Interviewer: The target is the SH3b domain of the probable endopeptidase p60 from Listeria grayi: KVEKSVSATWLNVRHAPDANEKILTSLKGRTVVKVESSEANGWNKISFDNGKTGYVNGKYLSDAK

The starting antibody Fv is: VH: QVQLVQSGAEVKKPGASVKVSCKAFGYTFTDHYIHWVRQAPGQGLEWVGWINTDNGRTKYAQKFQGRVTMTRDTSISTAYMELSRLRSDDTAVYYCARFLTIEDPDTGSVWGQGTMVTVSS VL: DIQMTQSPSSVSASVGDRVTIACRASQDISIHVNWYQQRPGKAPQLLIYAASNLQSGVPSRFSGSGSGTDFTLTINSLQPEDFATYYCQQDDGSPYTFGGGTKLEIK

Structure prediction before any mutation:
Amino acid sequence: KVEKSVSATWLNVRHAPDANEKILTSLKGRTVVKVESSEANGWNKISFDNGKTGYVNGKYLSDAK
Amino acid sequence: QVQLVQSGAEVKKPGASVKVSCKAFGYTFTDHYIHWVRQAPGQGLEWVGWINTDNGRTKYAQKFQGRVTMTRDTSISTAYMELSRLRSDDTAVYYCARFLTIEDPDTGSVWGQGTMVTVSS
Amino acid sequence: DIQMTQSPSSVSASVGDRVTIACRASQDISIHVNWYQQRPGKAPQLLIYAASNLQSGVPSRFSGSGSGTDFTLTINSLQPEDFATYYCQQDDGSPYTFGGGTKLEIK
Repeated sequence: KVEKSVSATWLNVRHAPDANEKILTSLKGRTVVKVESSEANGWNKISFDNGKTGYVNGKYLSDAK
Repeated sequence: QVQLVQSGAEVKKPGASVKVSCKAFGYTFTDHYIHWVRQAPGQGLEWVGWINTDNGRTKYAQKFQGRVTMTRDTSISTAYMELSRLRSDDTAVYYCARFLTIEDPDTGSVWGQGTMVTVSS
Repeated sequence: DIQMTQSPSSVSASVGDRVTIACRASQDISIHVNWYQQRPGKAPQLLIYAASNLQSGVPSRFSGSGSGTDFTLTINSLQPEDFATYYCQQDDGSPYTFGGGTKLEIK
């Protein structure tokens, strides 16, 4: 469980770890998320907004400090 | 410079198949999906499907399921769309495109020049 | 599938006019709407992404607004080069559907 920050202006959170899967929500840059697991393809399962979960492209996450 | 260059116009008879190519220049081909969009003369834009150029996975609009096949050859940075059992209402310009994503808007939206496919007896 | 209903299907206007084009999604798609301009014989060109963000190089007379199901494209002070067909498109999820288009004609 690692905290990371959204490094893009916007980052789509999807229901599955693929760029064309359904978008659940979009996070603004600098939003802090908790990384729950990493997929081999570089996508991360994250938690946000007090327990909501989804997948993001890990390319657009950076260290939260 | 970033561009998508498509194969030339095709004239086909009903029942035949057509395969349109789309070669990418100026960017890492496997970093972006290729979408296919068609437009019949005088009509609007109709999404046909996409291909994940990295792993080859595809998704097609329901009306084309069973008649369209999208493939790619990463060694030459080229995507293909094949449409089978052609009928006259498949006459259209077929575009390949790389769509903008909100995570990386500087990549923009890039469209090929279009390939006219005419289906007539 | 998400349907995009675009209105009007055509509009006749003069240079200098303000035009507003509407697009309605059949379900909540948040901000995931793009607007394209297509001139005759050319491939579409992106104008607006994520409902309200102007693509680089697009004149500031173009603007977009909306979220959820209702979206608009506004063109302030029409120029001769703006007479084209405009499409909304959702990218909330596959299949990525387009609106039916709005043809903007010179009056």

Designer: Every structure and binding effect here is predicted; none is measured.

Interviewer: With each chain numbered sequentially and target residues left unprefixed, what does L:Y96K do?

Designer: L:Tyr96 rests against Asn20 and hydrogen-bonds to it. The candidate ranks better and becomes the parent sequence. Lysine keeps both interactions but sits near the similarly charged Arg14, so the contacts don't explain the gain.

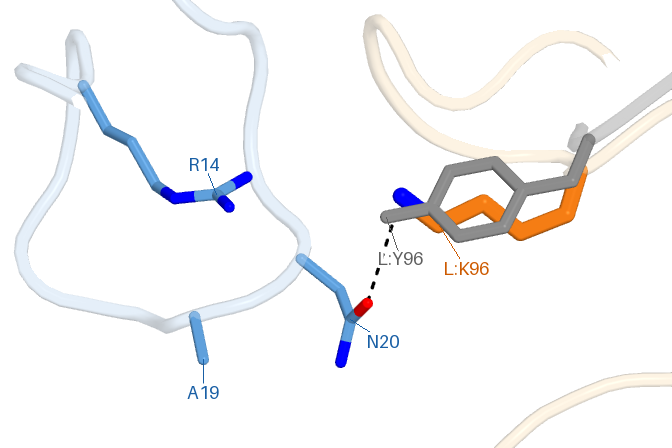
L:Y96K near Arg14, Ala19 and Asn20, with the old side chain gray, the new one orange and target residues blue. The close-ups each come from a single predicted structure, whose polar contacts are dashed; a bond that most other predictions lack is treated as absent in the text.

Interviewer: What about H:N55D with H:D104E?

Designer: H:Asn55 has no stable target contact, and H:Asp104 only grazes Tyr60. The pair gives a slight predicted gain and is carried forward. H:Glu104 forms a salt bridge with Lys59 and both packs against and hydrogen-bonds to Tyr60. Its extra reach probably helps, though neither mutation is tested alone.

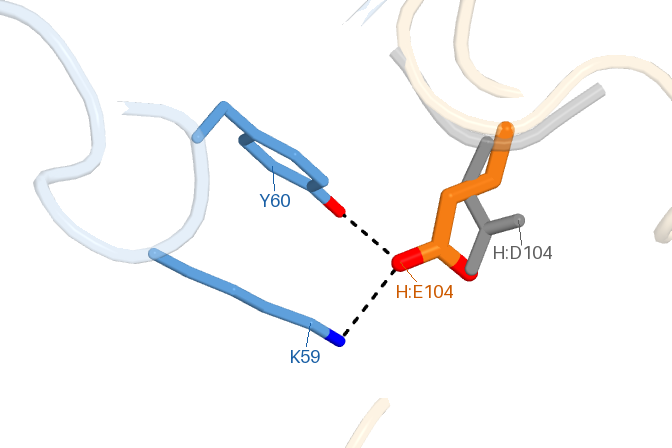
H:D104E beside target Lys59 and Tyr60.

Interviewer: And H:H32Y with H:R57K?

Designer: H:His32 makes no lasting contact, while H:Arg57 forms a salt bridge with Asp18. This candidate ranks worse and is dropped. Lysine retains the bridge, so the cause is unclear; arginine's broader charged group may suit Asp18, or H:Tyr32 may act indirectly.

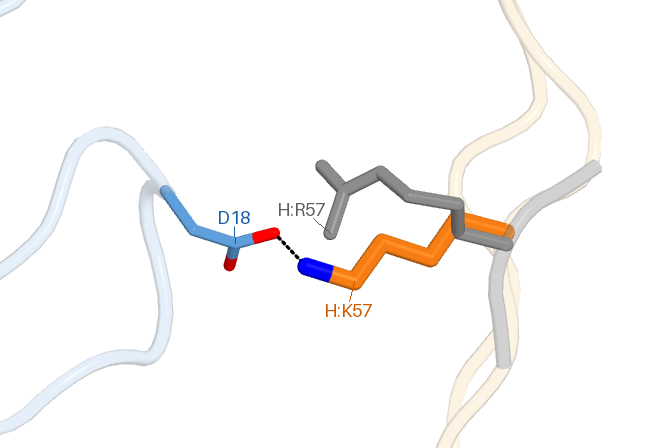
H:R57K beside target Asp18.

Interviewer: How do H:W50G and H:T107G fare?

Designer: H:Trp50, in CDR-H2, lies against Asp18 and Asn20; H:Thr107 has no steady partner on the target. The candidate is predicted to bind better and becomes the parent sequence. Neither glycine engages the target, but H:Asn52 gains a hydrogen bond to Asp18 and H:Glu103 reaches Ala8. Removing bulk may let the loops settle, although either mutation could be responsible.

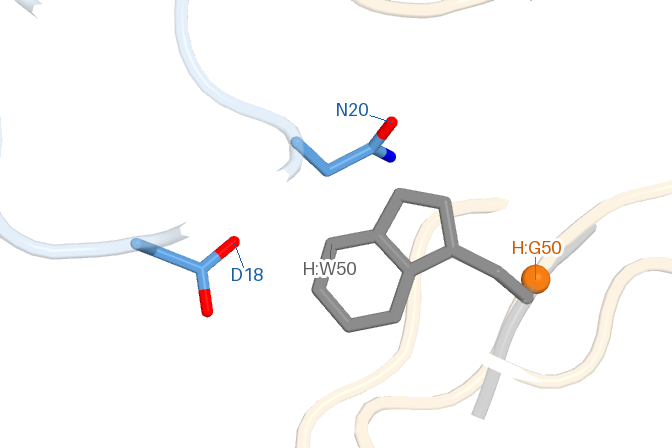
H:W50G with target Asp18 and Asn20.

Interviewer: What happens with H:R57G and H:E103M?

Designer: H:Arg57 pairs with Asp18. H:Glu103, in CDR-H3, touches Ala8, Leu11 and Tyr60 and hydrogen-bonds to the Asn12 backbone. The predicted loss is large, so neither is kept. The model cannot place this binder reliably, perhaps because polar anchors on separate loops disappear together.

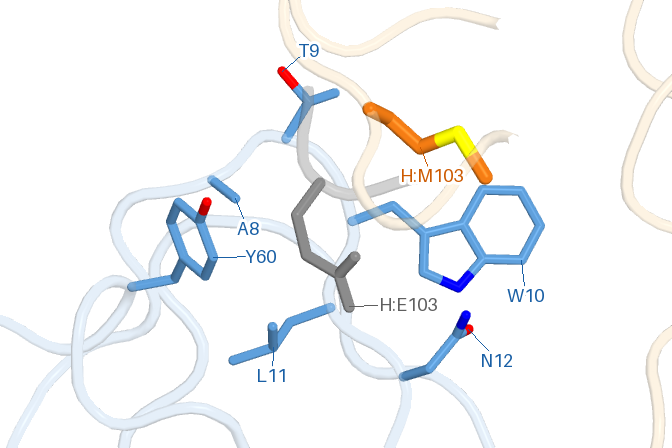
H:E103M among target Ala8, Leu11, Asn12 and Tyr60.

Interviewer: What about H:Y33R with H:E104Y?

Designer: H:Tyr33, in CDR-H1, hydrogen-bonds to Asp18 and lies along Asp18, Ala19 and Asn20; H:Glu104 holds Lys59 and Tyr60. The candidate ranks far worse and is set aside. H:Arg33 bridges to Asp18, but H:Arg57 loses its own bridge, and H:Tyr104 merely brushes Tyr60. The new charge pair seems only to replace an existing one, while the link from position 104 to Lys59 goes unreplaced.

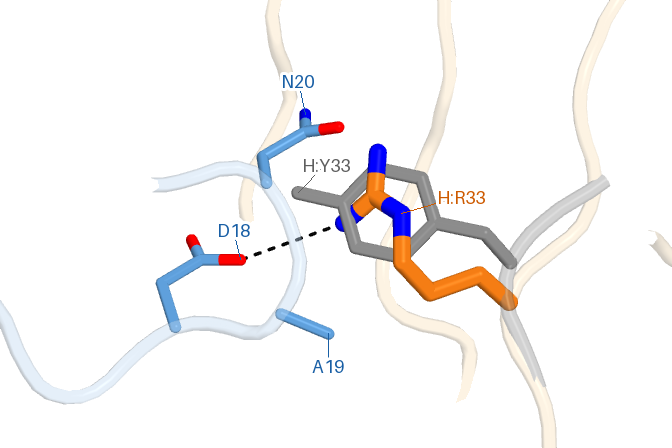
H:Y33R against target Asp18, Ala19 and Asn20.

Interviewer: And H:E103K together with H:E104L?

Designer: These glutamates engage Ala8, Leu11, Tyr60, Lys59 and the Asn12 backbone. Replacing them is expected to reduce affinity greatly, and the parent sequence stays. No dependable binding arrangement emerges. Neither new side chain can accept hydrogen bonds, and a positive charge plausibly suits the neighborhood of Lys59 poorly.

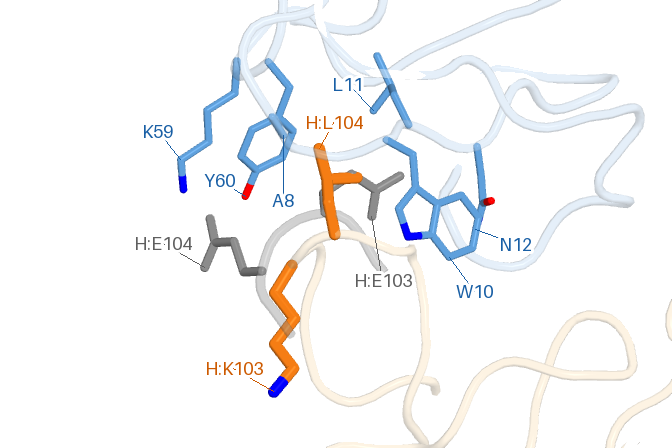
H:E103K and H:E104L near target Leu11, Asn12, Lys59 and Tyr60.

Interviewer: How does H:R57K do alongside L:D91I?

Designer: H:Arg57 leans on Asp18 in a salt bridge, and L:Asp91 skims Ile23. The candidate is far less likely to bind, by the model, and is discarded. H:Lys57 now hardly reaches Asp18, L:Ile91 adds no real packing, and H:Glu104 loses its bridge to Lys59. Weaker charge pairing is a likely cause.

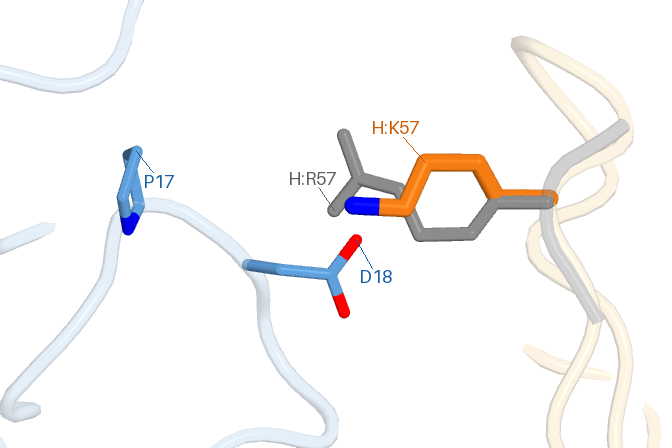
H:R57K near target Pro17 and Asp18.

Interviewer: What does H:Y33H do alone?

Designer: The tyrosine covers Asp18 through Asn20 and hydrogen-bonds to Asp18. Histidine ranks worse and isn't kept. It preserves the bond but no longer packs against Asp18, which loses its bridge to H:Arg57 and sits near the negative H:Asp55. The shorter side chain may shift this loop unfavorably.

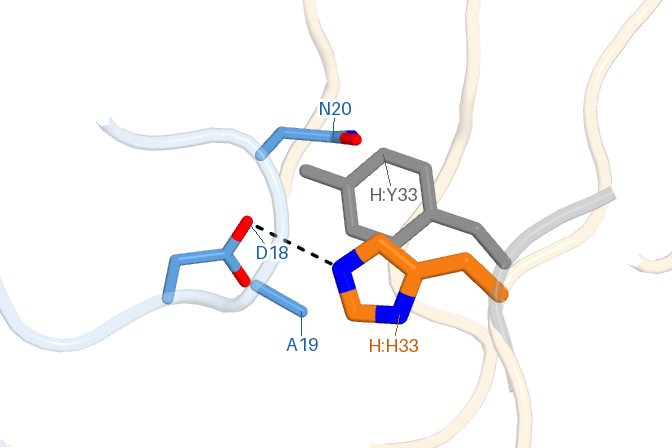
H:Y33H with target Asp18, Ala19 and Asn20.

Interviewer: What about H:N52M plus L:H32Y?

Designer: H:Asn52 hydrogen-bonds to Asp18, and L:His32 rests on Ile23. The result is a predicted loss, leaving the parent sequence unchanged. L:Tyr32 keeps Ile23 and adds hydrogen bonding to Ser26, but H:Met52 has no stable contact. Losing a polar partner for Asp18 may outweigh the additions.

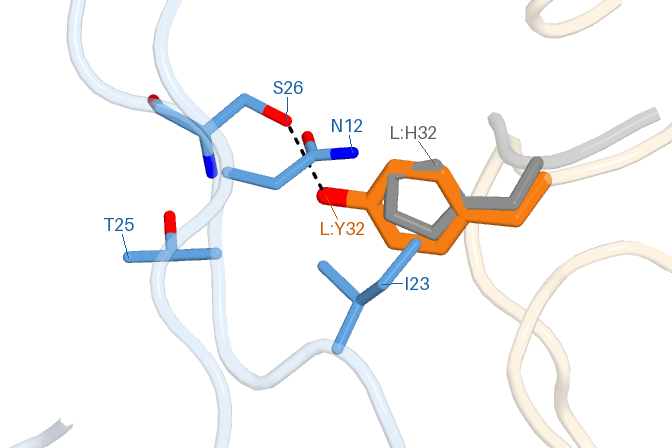
L:H32Y near target Ile23 and Ser26.

Interviewer: And L:S94Y?

Designer: L:Ser94, in CDR-L3, touches Asn20 only lightly. Tyrosine is predicted to bind worse and is dropped. It spreads over Asp18, Asn20 and Glu21 and hydrogen-bonds to Asp18, while H:Asn52 loses its bond there and H:Tyr33 comes off Asn20. The large ring appears to gain contacts at its neighbors' expense.

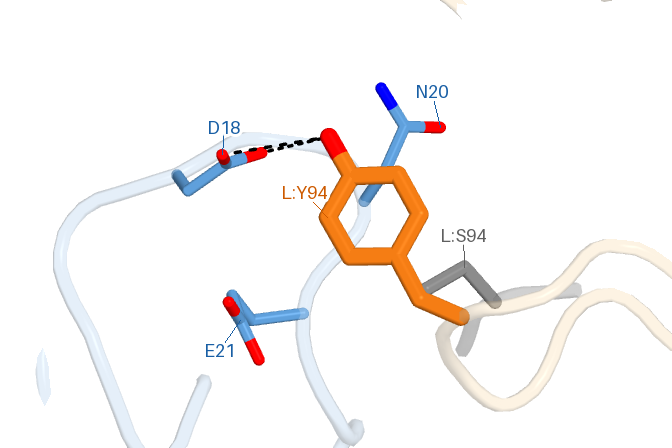
L:S94Y beside target Asp18, Asn20 and Glu21.

Interviewer: How does H:Y33Q compare?

Designer: H:Tyr33 supplies its bond to Asp18 and packing along that loop. Glutamine ranks about the same, so the parent sequence stands. It touches Ala19 and hydrogen-bonds to Asn20, which may compensate for what it gives up. The bridge from H:Arg57 to Asp18 also disappears, so losing that bridge isn't always costly.

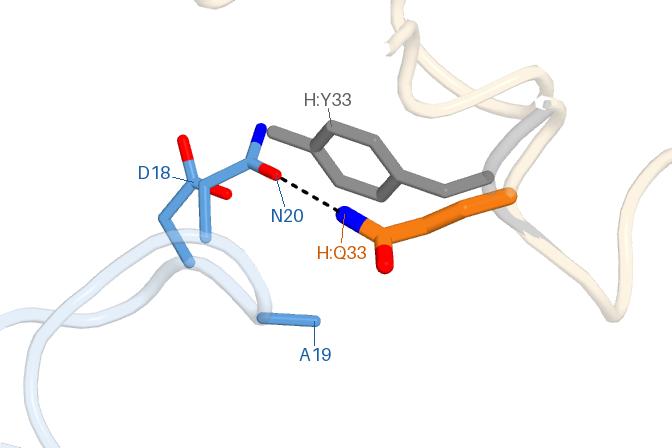
H:Y33Q alongside target Asp18, Ala19 and Asn20.

Interviewer: What comes of H:E104Q with L:D91Y?

Designer: H:Glu104 engages Lys59 and Tyr60, while L:Asp91 scarcely meets Ile23. The pair is expected to reduce affinity and isn't retained. H:Gln104 keeps the Tyr60 interactions but, being neutral, loses the salt bridge; L:Tyr91 packs against Ile23. That suggests the charge matters, though the mutations aren't separated.

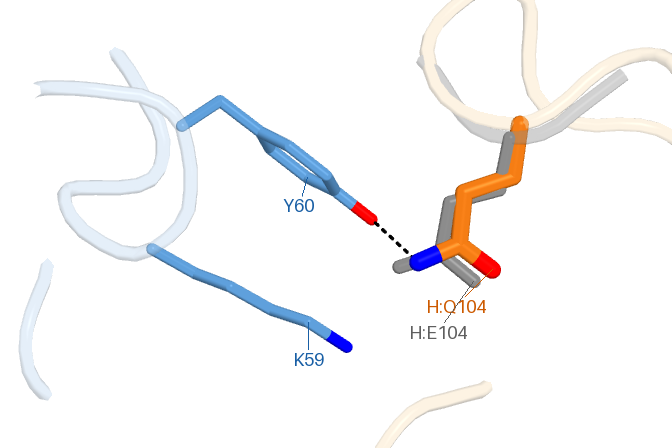
H:E104Q with target Lys59 and Tyr60.

Interviewer: What about H:H35Y?

Designer: H:His35 has only a glancing contact with Asn20. The candidate ranks worse, so histidine stays. Tyrosine hydrogen-bonds to Asn20, but L:Lys96 loses its bond there, as does H:Asn52 at Asp18. Extra bulk may disturb an already well-occupied site.

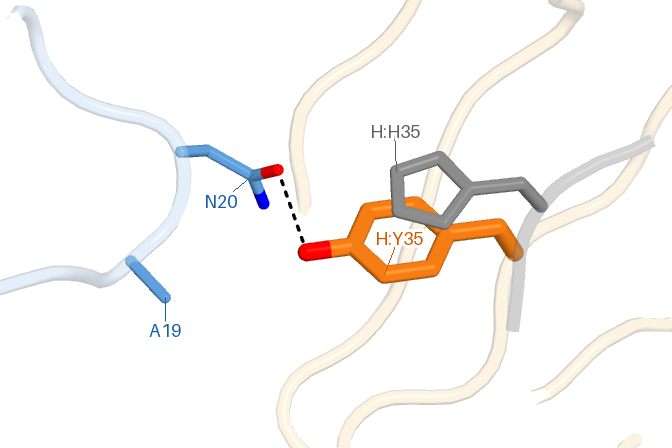
H:H35Y near target Ala19 and Asn20.

Interviewer: And L:D92E combined with L:S94Y?

Designer: L:Asp92 has a salt bridge to Lys22 and a backbone-to-backbone hydrogen bond with Ile23; L:Ser94 grazes Asn20. This is a predicted loss, and neither mutation is kept. L:Glu92 preserves the backbone bond but loses the bridge, L:Tyr94 lies on Asn20 and Glu21, and H:Asp31 loses its bridge to Lys59. Since L:S94Y ranks worse alone, the glutamate need not be at fault.

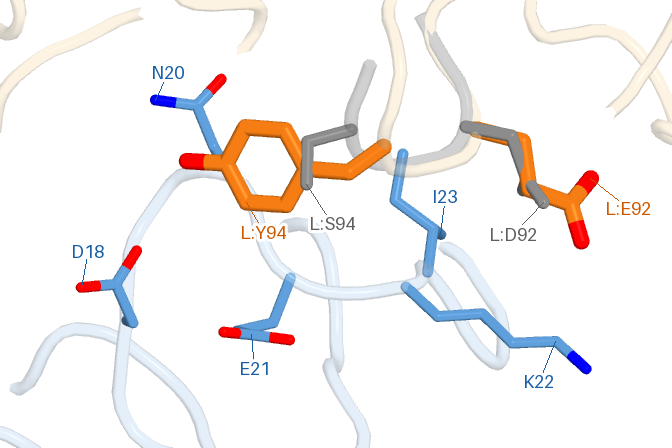
L:D92E and L:S94Y along target Asn20, Glu21, Lys22 and Ile23.

Interviewer: How about H:Y33R with L:S94Y?

Designer: H:Tyr33 lines Asp18 through Asn20, and L:Ser94 just reaches Asn20. The candidate is predicted to bind far worse and is dropped. Both new side chains hydrogen-bond to Asn20, while Asp18 loses its bonds from H:Tyr33 and H:Asn52. Crowding Asn20 while leaving Asp18 less supported looks like a poor exchange.

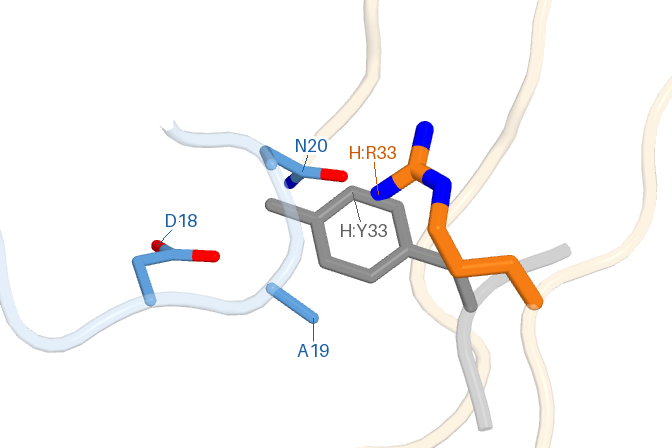
H:Y33R near target Asp18, Ala19 and Asn20.

Interviewer: What does H:Y33F do?

Designer: The tyrosine's ring lies along the target loop, with its hydroxyl bonded to Asp18. Phenylalanine brings a large predicted loss and isn't adopted. The packing survives, but the hydrogen bond goes, as do the H:Arg57 bridge to Asp18 and the L:Lys96 bond to Asn20. Taken with glutamine's tolerance and histidine's smaller loss, this suggests that a well-placed neutral polar group matters more than the ring.

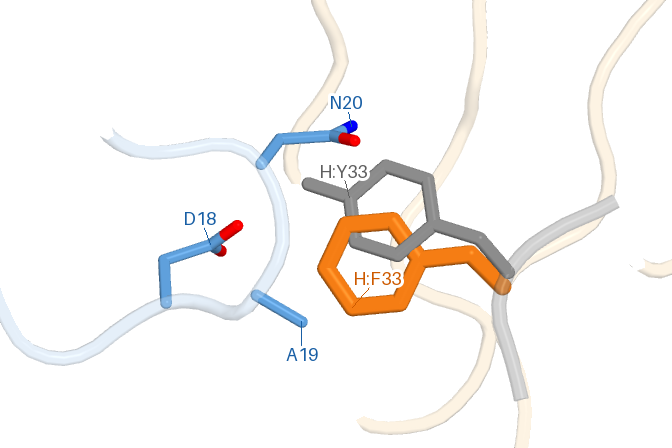
H:Y33F against target Asp18, Ala19 and Asn20.

Interviewer: And L:D92N?

Designer: L:Asp92 pairs with Lys22 and bonds to the Ile23 backbone. Asparagine is expected to enhance affinity and is carried forward. It gives up the salt bridge, but hydrogen-bonds to the Ile23 backbone and now packs against that residue. A neutral amide may be easier to bury beside a hydrophobic side chain than a charged carboxylate.

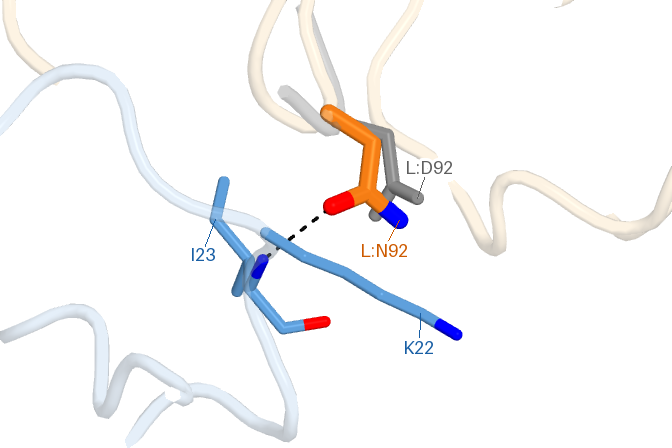
L:D92N beside target Lys22 and Ile23.

Interviewer: Which candidate is best overall?

Designer: That one, which carries H:W50G, H:N55D, H:D104E, H:T107G, L:D92N and L:Y96K. It ranks far better than the start, with a confidently predicted interface. Its sequence is: VH: QVQLVQSGAEVKKPGASVKVSCKAFGYTFTDHYIHWVRQAPGQGLEWVGGINTDDGRTKYAQKFQGRVTMTRDTSISTAYMELSRLRSDDTAVYYCARFLTIEEPDGGSVWGQGTMVTVSS VL: DIQMTQSPSSVSASVGDRVTIACRASQDISIHVNWYQQRPGKAPQLLIYAASNLQSGVPSRFSGSGSGTDFTLTINSLQPEDFATYYCQQDNGSPKTFGGGTKLEIK

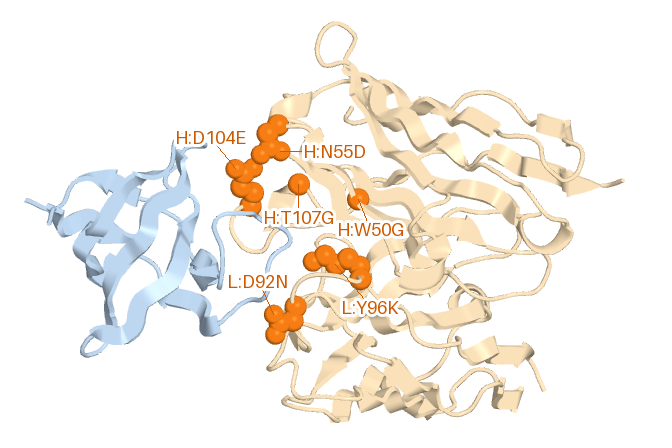
The whole final complex, with the target pale blue, the binder pale orange and side chains that differ from the start as orange spheres.

Interviewer: What does this target want from a binder?

Designer: The predictions favor well-placed polar partners around the loop from Asp18 to Asn20. H:Tyr33, H:Asn52 and H:Arg57 surround Asp18, while L:Lys96 and the backbone of the small L:Ser94 hydrogen-bond to Asn20. Glutamine is the only tested substitute that matches H:Tyr33.

At the other patch, they favor acidic side chains: H:Glu103 at the Asn12 backbone, H:Glu104 at Lys59 and Tyr60, and H:Asp31 at Lys59, with the hydrophobic H:Ile102 against Trp10. Beside Ile23, they favor a neutral L:Asn92, accompanied by L:His32.

The predictions argue against phenylalanine or histidine in place of H:Tyr33, and against tyrosine in place of H:His35 or L:Ser94. Candidates that introduce H:Arg33, or replace H:Arg57, H:Glu103 or H:Glu104, also rank worse, though that evidence comes from paired mutations. Around Asn20, added bulk often makes new contacts while displacing others, so judge each mutation by what its neighbors lose as well as by what it gains.